Client: What is the starting design, and how does it sit?

The target is arsenate reductase from a Porticoccaceae bacterium: MTTIIYGINNCDSVQKAKRWLVENQIDFSFHDFRKDGLEHKLVLRWVGKIQWDLLLNRRGTTWRGIDQKIKNDIDGATIVNFLCDHPTVIKRPVLEHGDLLLVGFNEIDYMQLFK

The binder is a nanobody, numbered sequentially along its chain: QVQLVESGGGSVQAGGSLRLSCAASGNIDEILAYGWFRQAPGKEREGVAALLTINGRTYYADSVKGRFTVSLDNAKNTVYLQMNSLKPEDTALYYCAAARGVSFSGILDAKQYQYWGQGTQVTVSA

This is the structural model for those sequences.
């Protein structure tokens, strides 16, 4: 079963997640979606696994800088394009383990998934 | 894309030392492991040493434990292999490799590594 972590390498929560996985000897790979890009098919897979609004970091400067008209138009039909256009609004990290998806780093959630 | 360039190979008498360098460039922030591999004529490529980038932990083949040391200089993005007490059987083409994933059981398995240098020759005479 493959484990993939997605995010931006210099993000504190992404570094914490990577460190936790290494310390617990969990095999994984890392995808930096700012540097490697963010394909539509990947985002489609995520929104098939989790309610899409749970992926949004509404507290960050990226979110605050987006036009309110654009934010009002976000729905199930537009979310994939929106996330691909603004990848830094995505909560980090996204962890994909088989069919399961975790958003953000929470040590209890990680222990529960891998124990 | 990740580029790896090895240097520091050469000829040395048994008991001598060499230090190999591997300069890494490109999208290196995503690299989770660096490895050193070697291939002697007529043999398969074998893992020699590996280093995890997140915590600096190192791994060694039994044949080189206590003699070889792998290290990483993050400021220079350069991986080193310090080879001491060299033996004729260490004669090989040495490759630097990098991986975007970690498999702990396969950390010395060439199949885990996606990026490779061209290699640098080490020759140890009796």
């Amino acid at each position: 079963m493959t484990t993939i972590i997605y995010g931006i390498n210099n993000c504190d929560s992404v570094q914490k997640a990577k460190r936790w996985l290494v310390e617990n000897q969990i095999d994984f790979s890392f995808h930096d979606f700012r540097k490697d890009g963010l394909e539509h098919k990947l985002v489609l897979r995520w929104v098939g696994k989790i309610q899409w609004d749970l992926l949004l970091n509404r507290r960050g400067t990226t979110w605050r800088g987006i036009d309110q008209k654009i934010k009002n138009d976000i729905d199930g039909a537009t979310i994939v394009n929106f996330l691909c256009d603004h990848p830094t609004v995505i909560k980090r990290p996204v962890l994909e383990h088989g069919d399961l998806l975790l958003v953000g780093f929470n040590e209890i959630d990680y222990m529960q998934l891998f124990k | 894309q990740v580029q790896l360039v090895e240097s520091g190979g050469g000829s040395v008498q048994a008991g001598g030392s060499l230090r190999l360098s591997c300069a890494a460039s490109g999208n290196i922030d995503e690299i989770l492991a660096y490895g050193w591999f070697r291939q002697a004529p007529g043999k398969e490529r074998e893992g020699v040493a590996a280093l995890l980038t997140i915590n600096g932990r190192t791994y060694y083949a039994d044949s080189v434990k206590g003699r070889f040391t792998v290290s990483l200089d993050n400021a220079k993005n350069t991986v080193y292999l310090q080879m001491n007490s060299l033996k004729p059987e260490d004669t090989a083409l040495y490759y630097c490799a990098a991986a975007r994933g970690v498999s702990f059981s396969g950390i010395l398995d060439a199949k885990q590594y996606q990026y490779w240098g061209q290699g640098t020759q080490v020759t140890v005479s009796a």

Consultant: It has no reliably placed pose. All structures and outcomes here are computed, not measured. Each step alters the reference, meaning the best design so far, and is compared with it.

Client: What does leucine in place of the binder's Ile54 do?

Consultant: It brings a predicted gain and becomes the reference. A pose emerges, with this CDR2 leucine against the target's helical Lys18 and Arg19 and a backbone hydrogen bond to Arg19. Branching farther from the backbone may fit their long side chains better.

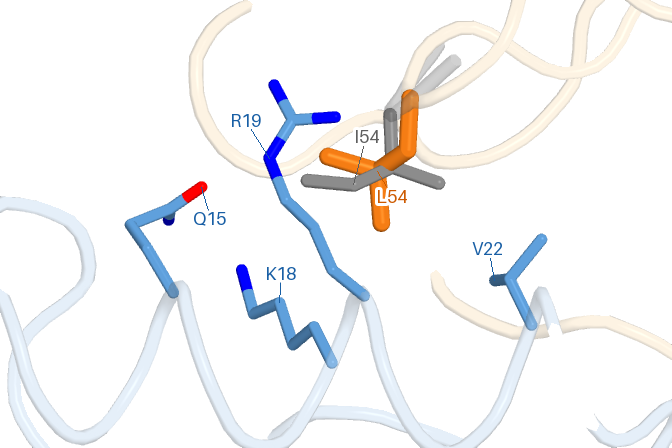
Leucine in place of Ile54 near Lys18 and Arg19, with the old side chain gray, the new orange and target residues blue. Throughout, dashed lines are the polar contacts of just the one model drawn; the discussion ignores those that don't recur across predictions.

Client: And tryptophan in place of Asn55, with alanine in place of Arg57?

Consultant: A large predicted loss. These CDR2 residues only graze the target's Val22 and Gln25, respectively, yet the pose becomes uncertain. Such light contacts don't explain it.

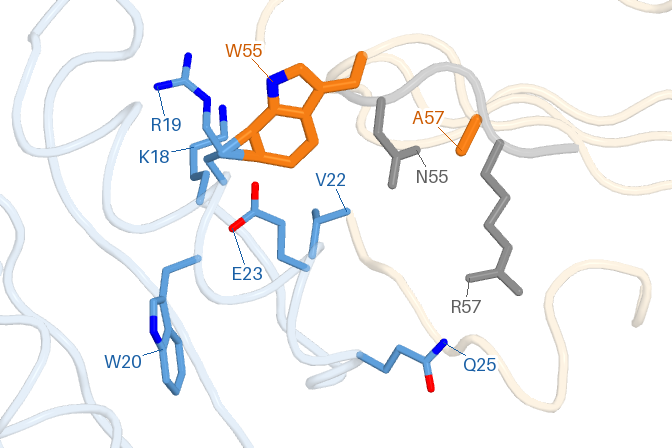
Tryptophan in place of Asn55 and alanine in place of Arg57, near Val22 and Gln25.

Client: What about methionine in place of Leu54 and arginine in place of Ser103?

Consultant: The pair gives a predicted loss, with no dependable pose. In the reference, Leu54 lies on the target's helix and Ser103, in CDR3, hydrogen-bonds to its Asp27. Either change could be responsible.

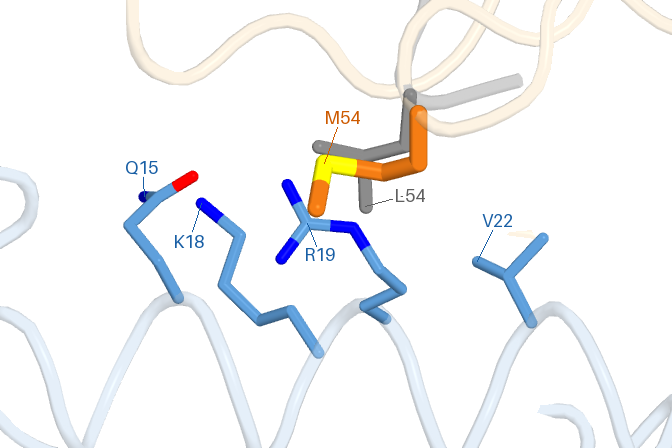
Methionine in place of Leu54, near Lys18 and Arg19.

Client: Methionine in place of Val102?

Consultant: The predicted loss is large. This CDR3 valine rests on the target's strand residue Phe28, and their backbones hydrogen-bond. With methionine, no clear pose remains. A side chain branched near the backbone probably suits this strand-like pairing better.

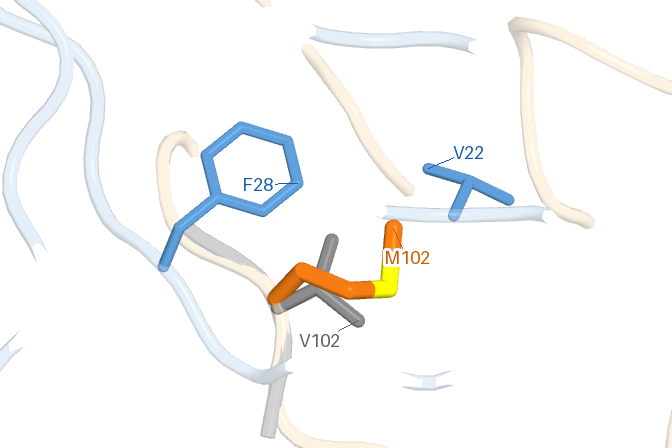
Methionine in place of Val102, near Val22 and Phe28.

Client: How does aspartate in place of Glu30 fare?

Consultant: It yields a predicted gain and is kept. This CDR1 position still touches the target's Asn9 and Phe30, but the shorter side chain appears to ease repulsion from its Asp32 and Asp36. The binder's Asp29 also gains a salt bridge to target Lys35.

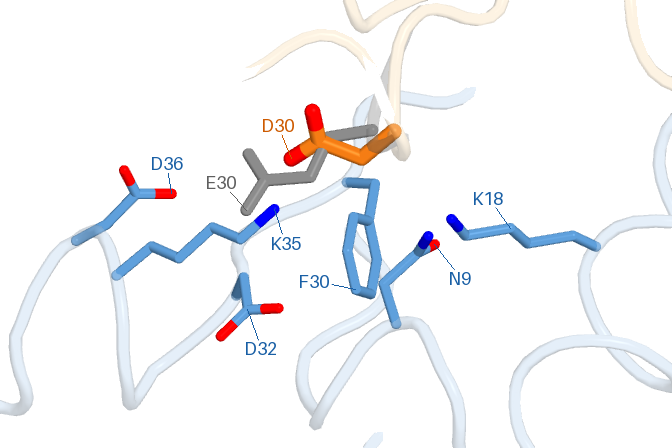
Aspartate in place of Glu30, near Asn9, Phe30, Asp32 and Asp36.

Client: Lysine in place of Arg100, with isoleucine in place of Val102?

Consultant: Both carry forward on a predicted gain. These CDR3 positions keep their backbone bonds to the target's Phe30 and Phe28, respectively, though the binder's Asp30 now sits near like-charged target Asp36. Isoleucine may cover Phe28 more fully, but neither change is isolated.

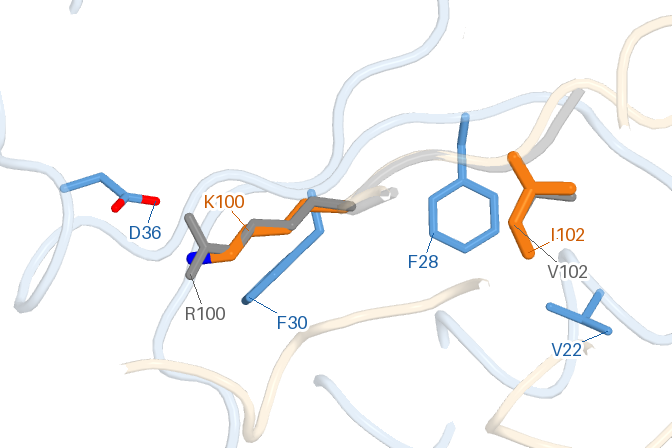
Lysine in place of Arg100 and isoleucine in place of Val102, near Phe28 and Phe30.

Client: Asparagine in place of Asp30, and glutamate in place of Leu32?

Consultant: That is a predicted loss, despite new salt bridges from binder Glu32 to target Lys18 and binder Lys100 to target Asp36. Glu32 still touches the target's Phe28, but Asn30 leaves its Asn9, and Leu54 loses its bond to Arg19. Those contacts may outweigh better charge matching.

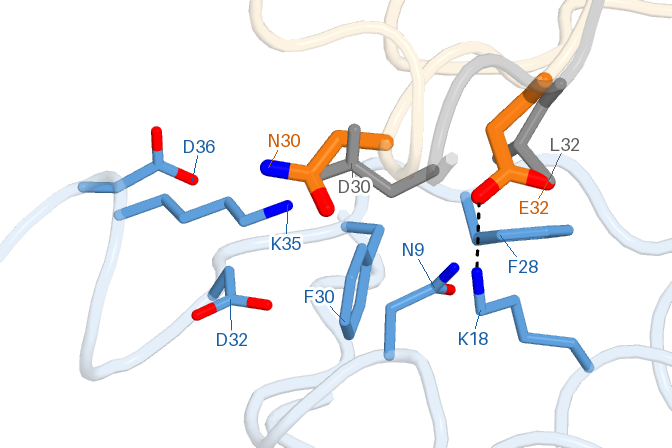
Asparagine in place of Asp30 and glutamate in place of Leu32, near Asn9, Lys18 and Phe28.

Client: Serine in place of Asp30, with threonine in place of Lys100?

Consultant: Together they produce a predicted loss. Thr100 keeps the backbone bond to the target's Phe30. Ser30 sheds the like-charge pairing but no longer reaches target Asn9, and Leu54's bond to Arg19 again disappears.

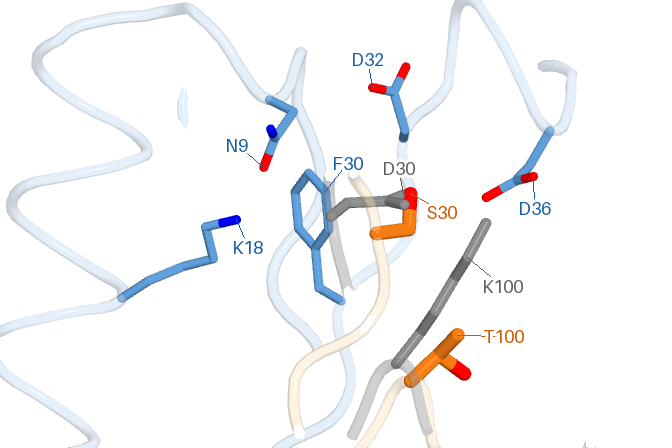
Serine in place of Asp30 and threonine in place of Lys100, near Asn9 and Phe30.

Client: Isoleucine in place of Leu52, and lysine in place of Gln112?

Consultant: A predicted gain makes this the reference. Position 52, in CDR2, only brushes the target's Val22 either way, and 112, in CDR3, makes no lasting contact. The binder's Ser103 regains its hydrogen bond to target Asp27, so the effect may be indirect.

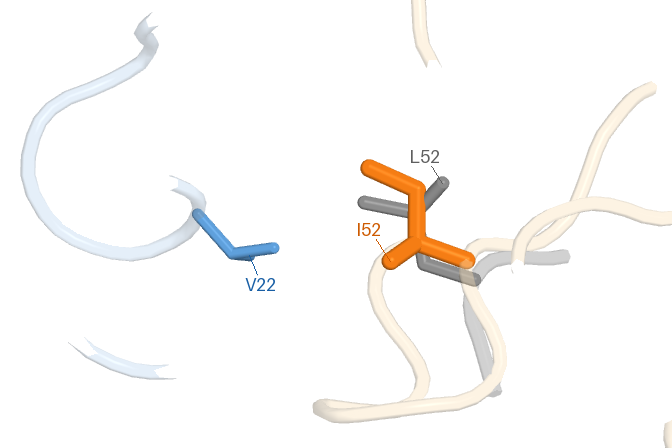
Isoleucine in place of Leu52, near Val22.

Client: What happens with asparagine in place of Ile102?

Consultant: There is a large predicted loss, and the pose is no longer clear. Isoleucine both pairs with the backbone of the target's Phe28 and lies against that residue. Polar asparagine likely suits the aromatic surface poorly and, like methionine, lacks branching next to the backbone.

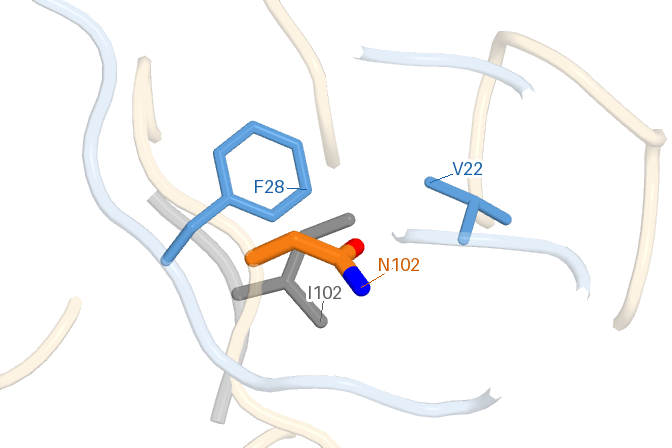
Asparagine in place of Ile102, near Val22 and Phe28.

Client: And asparagine in place of Leu54?

Consultant: It comes out as a predicted loss. The contact moves from the target's Lys18 to its Val22. Leucine's nonpolar tip probably matches the hydrocarbon stretch of that lysine better than an amide does.

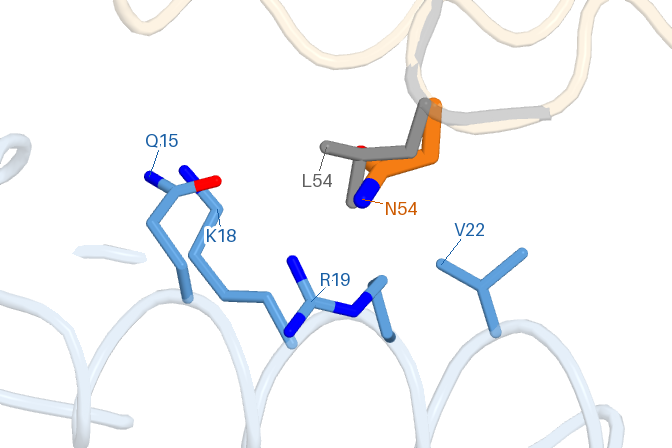
Asparagine in place of Leu54, near Lys18 and Val22.

Client: Phenylalanine in place of Leu54, with tyrosine in place of Ser103?

Consultant: These incur a large predicted loss. Phe54 reaches the target's Arg19 as well as Lys18, while Tyr103 leans on its Asp27 without serine's hydrogen bond. The missing bond or the bulk of either ring could be the cause.

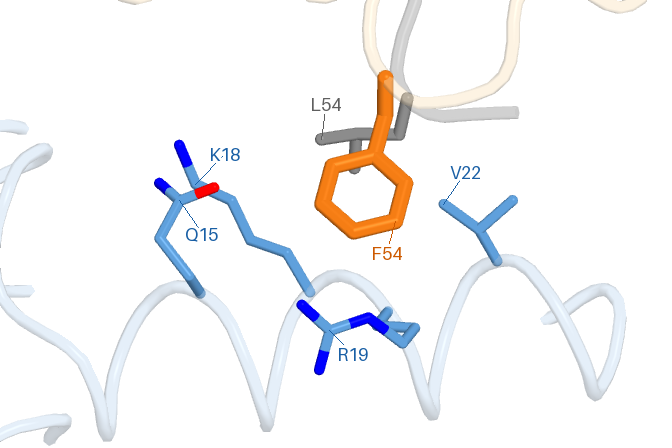
Phenylalanine in place of Leu54, near Lys18 and Arg19.

Client: Methionine in place of Leu32, and serine in place of Arg57?

Consultant: The result is a predicted loss. Met32 touches the target's Lys18 in addition to Phe28, and Leu54 picks up its Arg19, while Ser57 gives up only a faint touch on Gln25. The contacts offer no clear explanation.

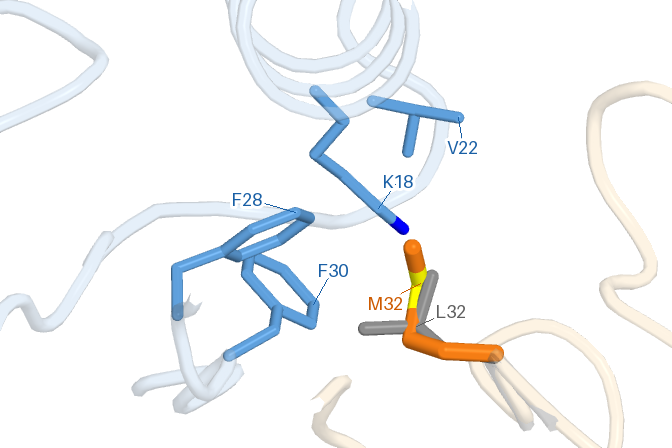
Methionine in place of Leu32, near Lys18 and Phe28.

Client: Asparagine in place of Asp30, with valine in place of Ile102?

Consultant: This registers a predicted loss. Asn30 holds the target's Asn9 and Phe30, and binder Lys100 forms a salt bridge to target Asp36. Val102 keeps its backbone bond but stops resting against the target's Phe28, a plausible cost, though either change may contribute.

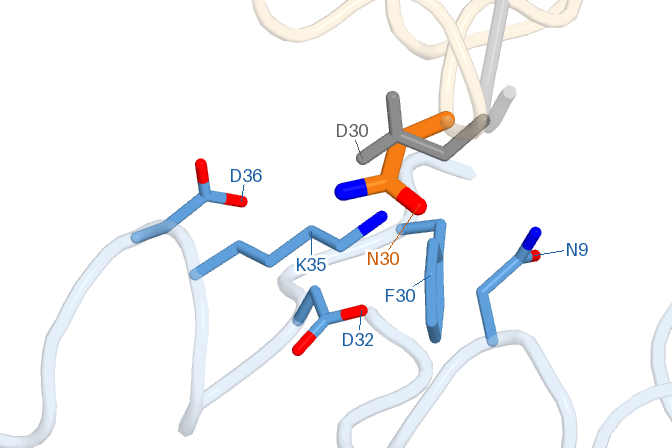
Asparagine in place of Asp30, near Asn9, Phe30 and Asp36.

Client: Tryptophan in place of Phe104, and serine in place of Lys111?

Consultant: They earn a predicted gain and join the reference. Like phenylalanine, Trp104 in CDR3 covers the target's Val22, Gln25, Ile26 and Asp27, with a backbone bond to Asp27. Its ring NH adds a hydrogen bond to Ile26's backbone, although Ser103's bond to Asp27 goes. Position 111 has no stable contact, so tryptophan is the likelier contributor, but it isn't tested alone.

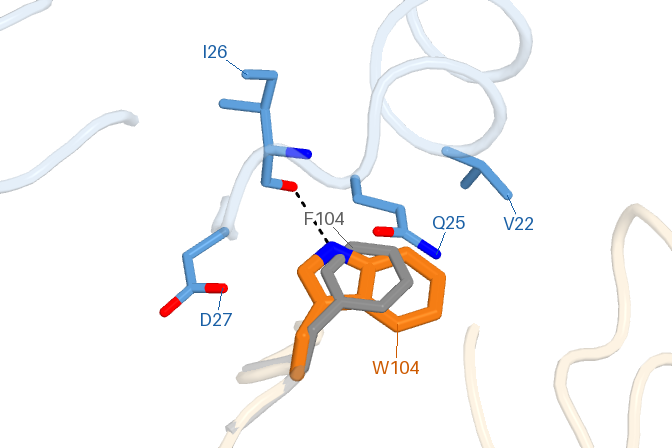
Tryptophan in place of Phe104, near Val22, Gln25, Ile26 and Asp27.

Client: Asparagine in place of Asp30, with glutamate in place of Lys100?

Consultant: The outcome is a predicted loss. Asn30 hydrogen-bonds to the target's Asp36 but leaves its Asn9. Glu100 keeps the backbone bond to target Phe30 while bringing negative charge near Asp36, which may repel it.

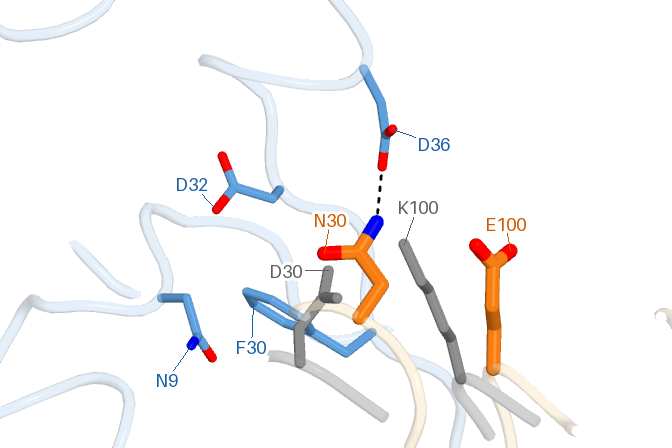
Asparagine in place of Asp30 and glutamate in place of Lys100, near Asn9, Phe30 and Asp36.

Client: Which design is best overall?

Consultant: The reference carrying Asp30, Ile52, Leu54, Lys100, Ile102, Trp104, Ser111 and Lys112. It shows a large predicted gain over the start, with a confidently modelled interface.

Its sequence is: QVQLVESGGGSVQAGGSLRLSCAASGNIDDILAYGWFRQAPGKEREGVAALITLNGRTYYADSVKGRFTVSLDNAKNTVYLQMNSLKPEDTALYYCAAAKGISWSGILDASKYQYWGQGTQVTVSA

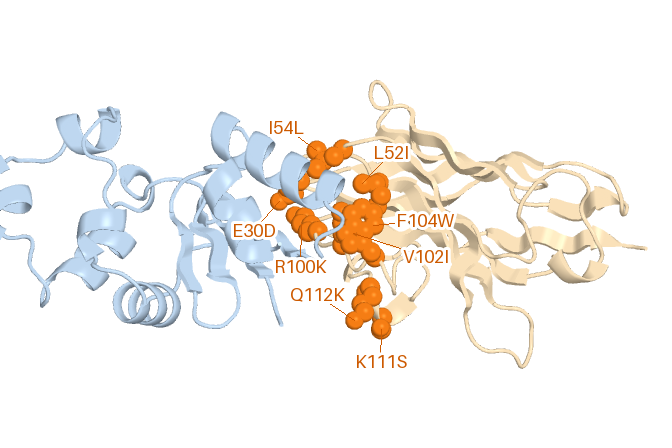
The final complex, with the target pale blue, the binder pale orange and changed side chains as orange spheres.

Client: So what does this target want from a binder?

Consultant: The predictions favor CDR3 pairing with the target's strand, through backbone bonds from binder position 100 to Phe30, 102 to Phe28 and 104 to Asp27. They prefer a branched, nonpolar residue at 102, with isoleucine in the best design, and an aromatic at 104, where tryptophan can also donate a hydrogen bond. Lysine suits position 100, near the target's acidic Asp36.

Around that core, they favor Leu54 on target Lys18, Leu32 on target Phe28, and Asp29 bridging to target Lys35. Aspartate beats glutamate at binder position 30 and stays despite nearby negative charges, though its neutral replacements are only tested alongside other changes.

They argue against methionine or asparagine at 102 and isoleucine or asparagine at 54. With less certainty, since these come in pairs, they also disfavor bulky residues at 103, an acid at 100 and replacing Arg57.